# Mutating a nanobody against an acyl carrier protein

A phenylalanine on one of the target's helices was the landmark of this site, and side chains from all three binding loops (CDRs) of the starting nanobody gathered around it. The target was the acyl carrier protein of Fructilactobacillus fructivorans.

Target sequence: MDREIVFKKVAEITSNRFKVPVDKVTDDLNFTNDLGADFIDMAGFIVELEDEFGDVFTSENTENISDVSDLVDVIIRDTDPKSKKHISKK

Starting nanobody: QVQLQESGGGLVQAGGSLRLSCAASGHLTLRTVIGWFRQAPGKEREFVGAILYRIGFTSYADSVKDRFTISRDNAKNTVYLEMNNLKPEDTAVYYCAANNAPGEEVDPPELYDYWGQGTQVTVSS

A model of the two together, with the target as the first chain:
Amino acid sequence: MDREIVFKKVAEITSNRFKVPVDKVTDDLNFTNDLGADFIDMAGFIVELEDEFGDVFTSENTENISDVSDLVDVIIRDTDPKSKKHISKK
Amino acid sequence: QVQLQESGGGLVQAGGSLRLSCAASGHLTLRTVIGWFRQAPGKEREFVGAILYRIGFTSYADSVKDRFTISRDNAKNTVYLEMNNLKPEDTAVYYCAANNAPGEEVDPPELYDYWGQGTQVTVSS
Repeated sequence: MDREIVFKKVAEITSNRFKVPVDKVTDDLNFTNDLGADFIDMAGFIVELEDEFGDVFTSENTENISDVSDLVDVIIRDTDPKSKKHISKK
Repeated sequence: QVQLQESGGGLVQAGGSLRLSCAASGHLTLRTVIGWFRQAPGKEREFVGAILYRIGFTSYADSVKDRFTISRDNAKNTVYLEMNNLKPEDTAVYYCAANNAPGEEVDPPELYDYWGQGTQVTVSS
């Protein structure tokens, strides 16, 4: 999936969930430091992301998520059909 | 039901580094939080940090946030606590714990339903 498309979708979901203007959602926007996100915020965010992108947080992903760019990069990697091991069932 | 087993504890000199492992098995969910706690002799169990397991979102106690890092290897169902620049006050038994239904708070130990047996970390001066 194209990075620009993924970023735009992530920015819309971020904007709606954390109630910030979409044009303020940048690659370096930090979920804790800039948005004050707690674990319940992020748990709900994961559900929305998987609704949008499918099963995107697979067993091969070991990177921690701090900012929007971290998230976009993981989604691009995990939505590549060549990278997936198994059909996801949820 | 979740089973947890810590390992990697030991004796280390002040300024040194140590990595603890928390091997998890059983029913982990999309919302599972793994927390690290520690307990020094005669003290209450203290929050060290936590990770929202699925995506690697972390939070740390202020006393450790510049020195400790929590990570995970989803393929091994293992969470790590990397401890750097260790101080004698870091001496404690370290526990990992699991909460499958997190609320807003992650630092109270009573929110965690599953606990490991603990691993001793001793930091000498």

Every structure and effect here came from a computed assessment of the interface, and none was measured. Numbering is sequential along each chain, without an antibody scheme.

## Leucine 52 to phenylalanine, glycine 103 to asparagine

The binder's Leu52, in CDR2, rested against the target's Phe39, Met42 and Ile46, while Gly103 in CDR3 grazed Ile40. There was reason to expect much weaker binding from this mutant. No reliable pose emerged. A ring may have been too bulky at position 52, though the two mutations could not be separated.

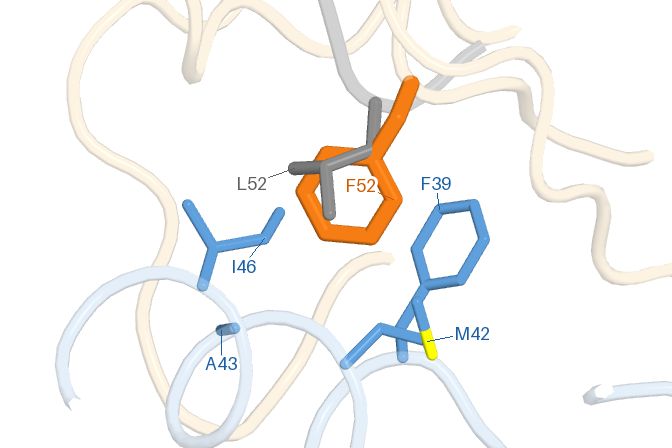
Leucine 52 (gray) to phenylalanine (orange), with target Phe39, Met42, Ala43 and Ile46 in blue. Dashes in these pictures mark polar contacts in a single prediction; the text goes by what most predictions agree on, which may be fewer bonds.

## Isoleucine 55 to lysine, glutamate 104 to aspartate

In the starting design, CDR2's Ile55 lay against the target's Ile46, Phe57 and Ile65, and CDR3's Glu104 against Ile40. Modeling suggested that this mutant lost a great deal of affinity. Its placement was uncertain, but burying a charged lysine among hydrophobic side chains was a plausible cause.

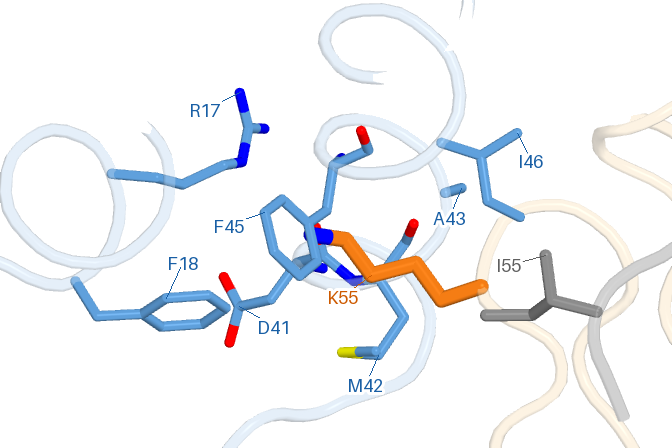
Isoleucine 55 to lysine, overlaid on the earlier pose near target Met42, Phe45 and Ile46.

## Leucine 52 to isoleucine, valine 106 to alanine

The binder's Leu52 and Val106, the latter in CDR3, both met the target's Phe39. This mutant was predicted to bind less avidly than the starting design. It gave no dependable pose, but a differently branched isoleucine and a shorter alanine could each have loosened the fit around the ring.

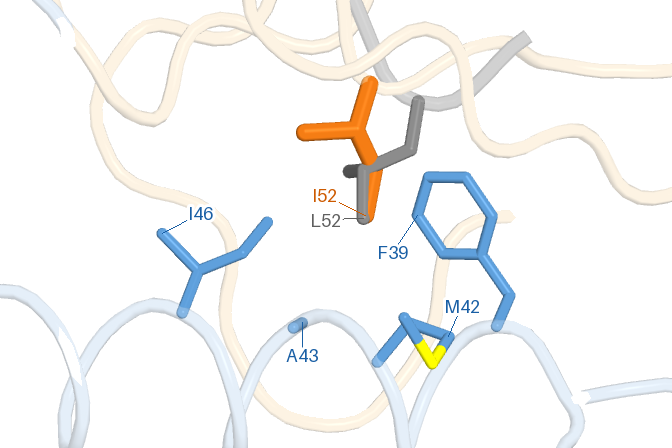
Leucine 52 to isoleucine, beside target Phe39, Met42, Ala43 and Ile46.

## Isoleucine 51 to methionine, glycine 103 to tyrosine

CDR2's Ile51 only brushed the target's Phe39 and Asn64, as the binder's Gly103 did Ile40. These mutations left predicted affinity about unchanged and were not kept. Both new side chains stayed peripheral, which probably explained the tolerance, although the binder's Arg54 lost a hydrogen bond to the backbone of target Phe57.

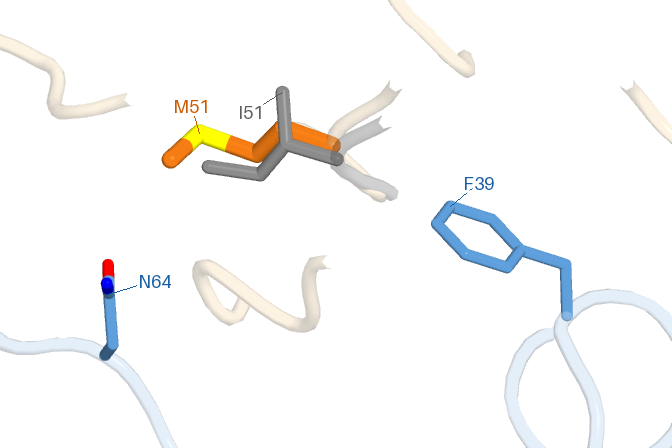
Isoleucine 51 to methionine, near target Phe39 and Asn64.

## Leucine 28 to phenylalanine, arginine 54 to phenylalanine

CDR1's Leu28 had no lasting contact, while CDR2's Arg54 leaned on the target's Phe57 and hydrogen-bonded to its backbone. Predicted binding moved upward, and this became the best design so far.

The nanobody shifted, bringing Phe28 onto the target's Asn61. Phe54 spread across the target loop at Thr58, Asn61, Glu63 and Ile65, forming a backbone hydrogen bond with Ile65. The backbones of binder Gly26 and Leu30 also bonded to target Asn61 and Val56, respectively. Flat rings probably suited this loop, though neither could take the credit alone.

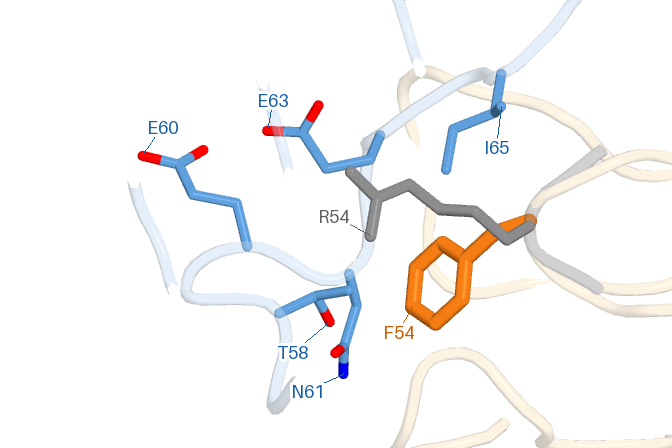
Arginine 54 to phenylalanine, with the old binder overlaid on the new pose, near target Thr58, Asn61, Glu63 and Ile65.

## Arginine 31 to tyrosine

CDR1's Arg31 lay along the target's Ile46 and Glu50, forming a salt bridge with the latter. There was reason to expect that this mutation made binding far weaker. No trustworthy pose resulted. Presumably a rigid, neutral ring could not replace a flexible, positive side chain beside that acid.

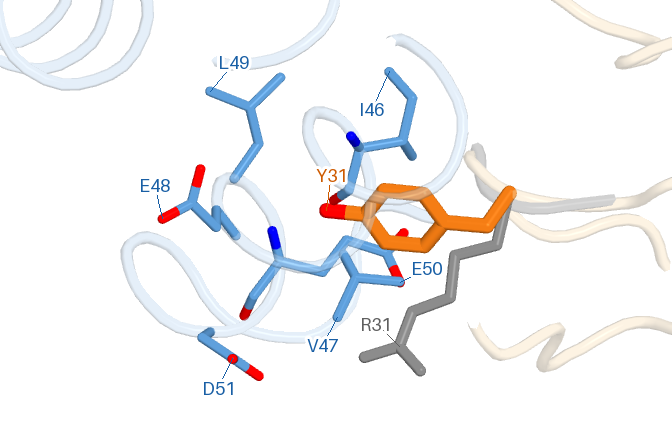
Arginine 31 to tyrosine, overlaid on the earlier pose near target Ile46, Val47 and Glu50.

## Isoleucine 51 to phenylalanine, phenylalanine 54 to isoleucine

The binder's Ile51 skimmed target Phe39, and its Phe54 covered the loop between Thr58 and Ile65. Modeling suggested a loss of affinity. In an altered pose, Phe51 remained marginal and Ile54 moved to the target's Phe57, Thr58 and Ser59, while CDR1 lost contacts with Asn61 and Phe57. Removing the ring at 54 seemed the likelier cause.

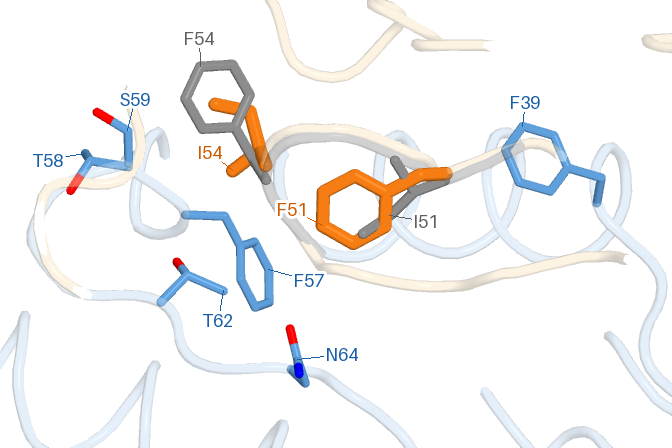
Phenylalanine 54 to isoleucine and isoleucine 51 to phenylalanine, overlaid in the new pose near target Phe39, Phe57, Thr58 and Ser59.

## Leucine 30 to arginine, tyrosine 53 to asparagine

CDR1's Leu30 nestled among the target's Ile46, Val56 and Leu71, and CDR2's Tyr53 touched Asn61. This mutant was expected to bind less avidly than the best design so far. The pose changed, with Arg30 forming a salt bridge to target Glu50 and Asn53 finding no stable partner. The ion pair apparently did not repay the lost packing and backbone bonding.

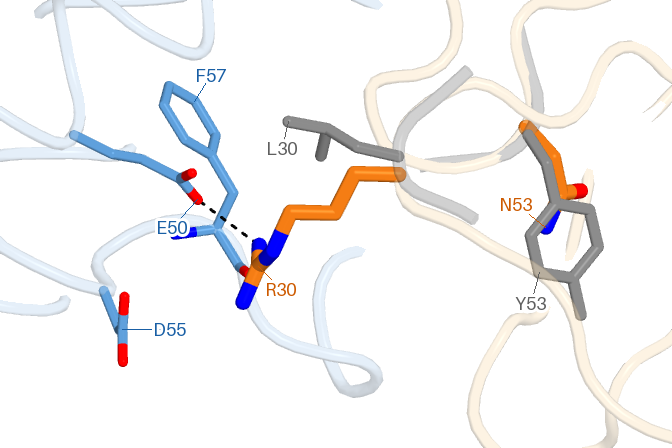
Leucine 30 to arginine and tyrosine 53 to asparagine, overlaid in the new pose near target Glu50, Asp55 and Phe57.

## Tyrosine 53 to phenylalanine, phenylalanine 54 to tyrosine

Both binder rings touched the target's Asn61, with Phe54 also reaching Thr58, Glu63 and Ile65. Moving a hydroxyl from one ring to the other lowered predicted affinity. The nanobody repositioned, leaving Phe53 without a steady partner and Tyr54 just grazing target Phe57. The hydroxyl may have been useful at 53, unwelcome at 54, or both.

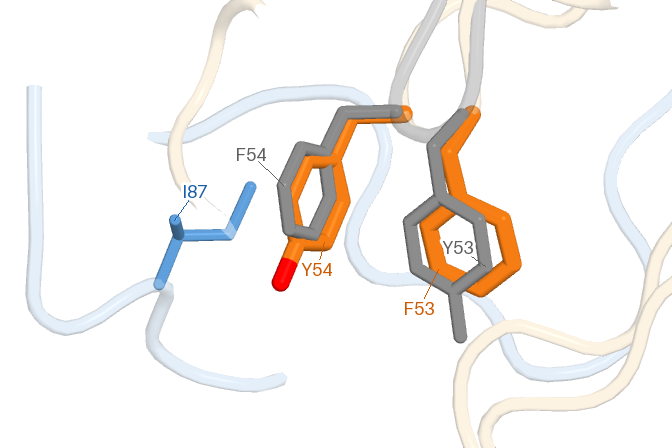
Phenylalanine 54 to tyrosine and tyrosine 53 to phenylalanine, overlaid in the new pose with target Ile87.

## Leucine 30 to phenylalanine

Besides touching the target's Ile46, Val56 and Leu71, the binder's Leu30 shared a backbone hydrogen bond with Val56. The direction of predicted binding was downward. Phe30 reached target Ile46, Leu49 and Phe57, but the Val56 bond vanished, as did CDR1's contacts with Asn61. This single mutation suggested that hydrophobicity was not enough without the matching shape.

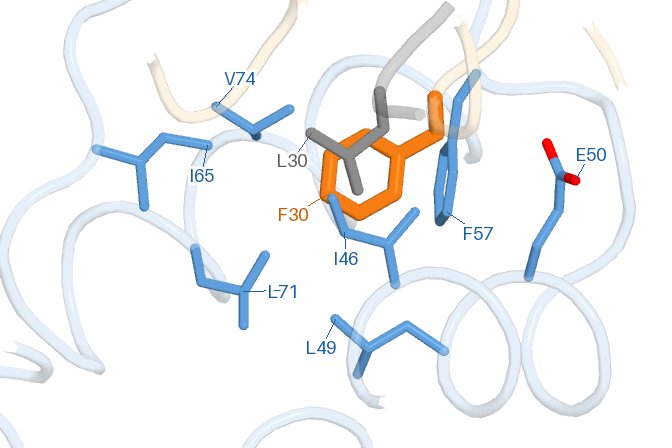
Leucine 30 to phenylalanine, among target Ile46, Leu49, Phe57 and Leu71.

## Phenylalanine 28 to glycine, glycine 103 to asparagine

The binder's Phe28 rested on target Asn61, while Gly103 had no consistent contact. Weaker binding was to be expected from this mutant. The pose moved, Gly28 held nothing, Asn103 brushed target Ile40, and the binder's Leu30 let go of Val56. A flexible glycine may have unsettled CDR1, though a cost from Asn103 could not be excluded.

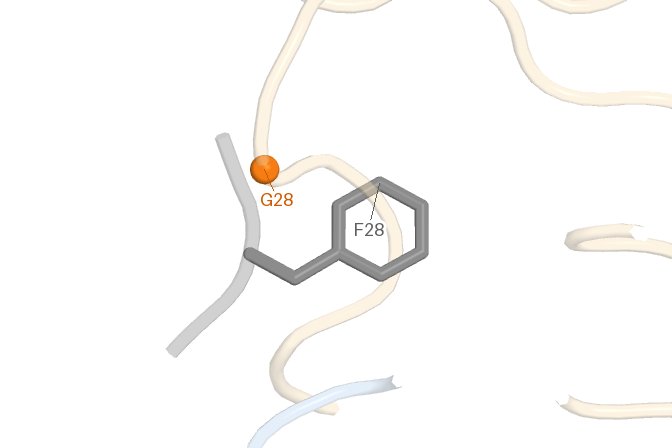
Phenylalanine 28 to glycine, overlaid in the new pose, with no target residue close enough to draw.

## Asparagine 100 to arginine, proline 102 to threonine

In CDR3, Asn100 had no regular partner and Pro102 lightly touched the target's Val47. Modeling suggested that the binder gained affinity, so both mutations joined Phe28 and Phe54 in the best design so far.

Arg100 formed salt bridges with target Glu50 and Asp55, while Thr102 stayed peripheral. Glu50 traded its bridge to the binder's Arg31 for hydrogen bonds with Thr29 and the Leu30 backbone, and CDR1 gave up contacts with Asn61. Charge complementarity was the likeliest benefit, although removing proline could also have helped the loop adjust.

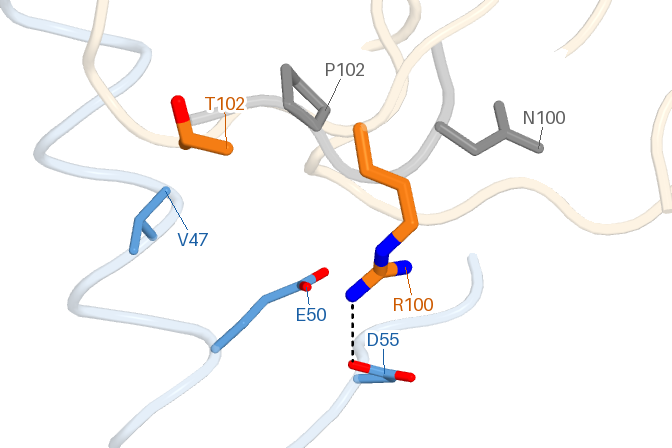
Asparagine 100 to arginine and proline 102 to threonine, near target Val47, Glu50 and Asp55.

## Tyrosine 112 to tryptophan

CDR3's Tyr112 made no sustained contact with the target. This mutation raised predicted affinity and was carried forward. Trp112 made none either, so direct contacts did not explain the gain. Elsewhere, the binder's Phe28 formed a backbone hydrogen bond with target Thr58, and its Ile55 exchanged target Ile46 for Phe31, possibly reflecting an indirect effect on the loops.

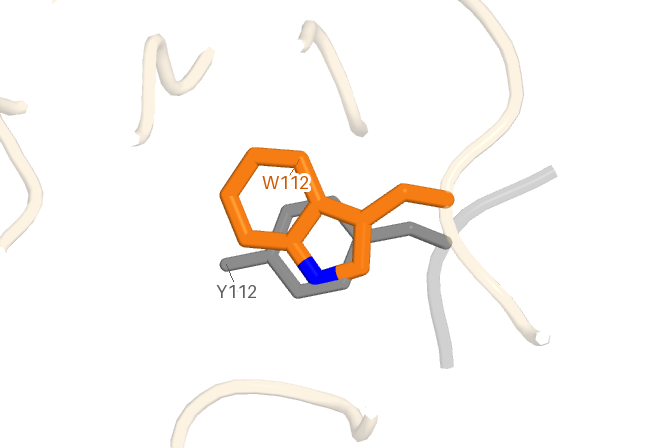
Tyrosine 112 to tryptophan, with no target residue near enough to show.

## Leucine 30 to isoleucine, isoleucine 55 to leucine

The binder's Leu30 touched and hydrogen-bonded to target Glu50 and Val56, while Ile55 met Phe31, Met42 and Ile65. This mutant was predicted to bind less avidly than the best design so far. Both replacements found hydrophobic partners, including target Ile46 and Phe57, but the backbone bonds from position 30 to Val56 and from Phe54 to Ile65 disappeared. Altered branching may have pushed those backbones out of alignment.

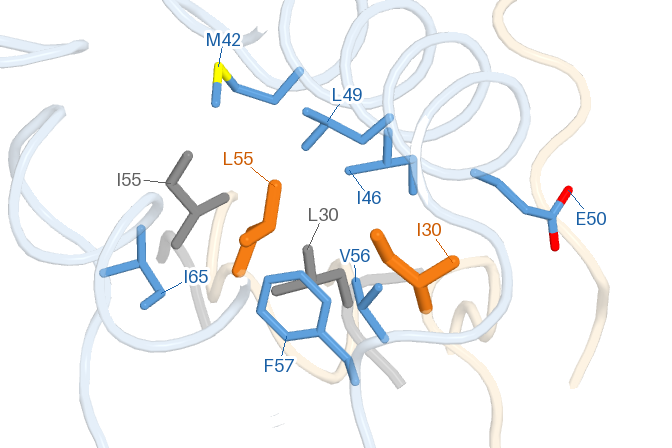
Leucine 30 to isoleucine and isoleucine 55 to leucine, near target Met42, Ile46, Val56, Phe57 and Ile65.

## Leucine 30 to glycine, phenylalanine 57 to leucine

Leu30 held the target's Glu50 and Val56, while the binder's own Phe57, in CDR2, covered target Phe31, Thr32, Ala37, Asp38, Phe39 and Met42. Predicted binding went sharply downward. Gly30 retained only its backbone bond to Glu50, and Leu57 no longer reached Phe31 or Ala37. Shrinking both side chains probably left the interface underfilled.

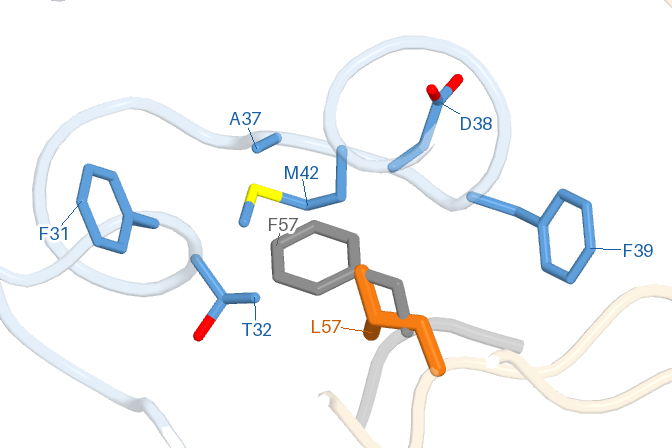
Phenylalanine 57 to leucine, beside target Phe31, Thr32, Ala37, Asp38, Phe39 and Met42.

## Isoleucine 51 to valine, valine 106 to leucine

The binder's Ile51 grazed target Phe39, and Val106 pressed against it. There was reason to expect stronger binding, and both mutations were kept. Val51 remained marginal and Leu106 stayed on the ring, while the binder's Ile55 regained target Ile46 and its Phe28 lost the bond to Thr58. The longer leucine may have covered Phe39 better, though it was never tested alone.

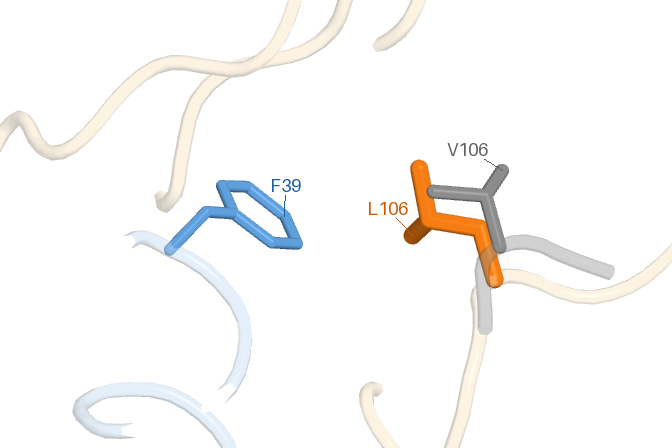
Valine 106 to leucine, beside target Phe39.

## What this target wanted from a binder

The best design overall carried Phe28, Val51, Phe54, Arg100, Thr102, Leu106 and Trp112, and was predicted to bind far better than the start.

Final nanobody: QVQLQESGGGLVQAGGSLRLSCAASGHFTLRTVIGWFRQAPGKEREFVGAVLYFIGFTSYADSVKDRFTISRDNAKNTVYLEMNNLKPEDTAVYYCAANRATGEELDPPELWDYWGQGTQVTVSS

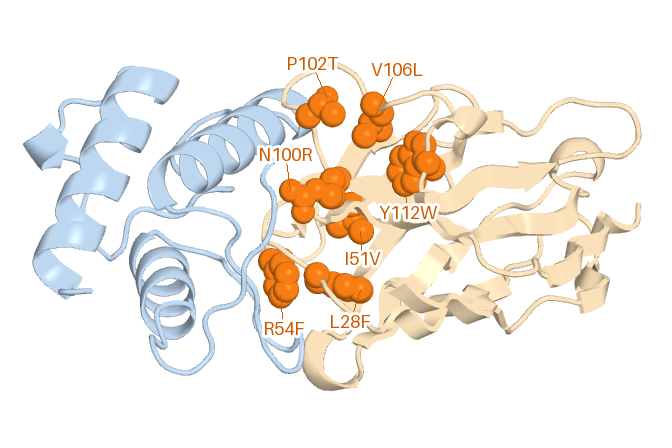
The final complex, with the target pale blue, the binder pale orange and the mutated side chains as orange spheres.

The predictions favored a close hydrophobic fit over the target's Phe39, Met42 and Ile46, supplied by binder leucines at 52 and 106, isoleucine at 55 and phenylalanine at 57. Against the target loop around Asn61, they favored the aromatic set of Phe28, Tyr53 and Phe54. Near the acidic Glu50 and Asp55, they favored binder arginines at 31 and 100, with Arg100 keeping its Asp55 salt bridge in the final model. Leucine was preferred at 30, where every mutant that replaced it lost the backbone bond to target Val56. Trp112 was favored despite having no steady contact.

The predictions argued against charge at binder positions 30 and 55, rings at 30, 31 and 52, and smaller side chains at 28, 30, 54 and 57. Even mutants that swapped leucine and isoleucine at the interface fared worse. Only positions 30, 31 and 112 were tested singly, so the other preferences remained inferences from paired mutations.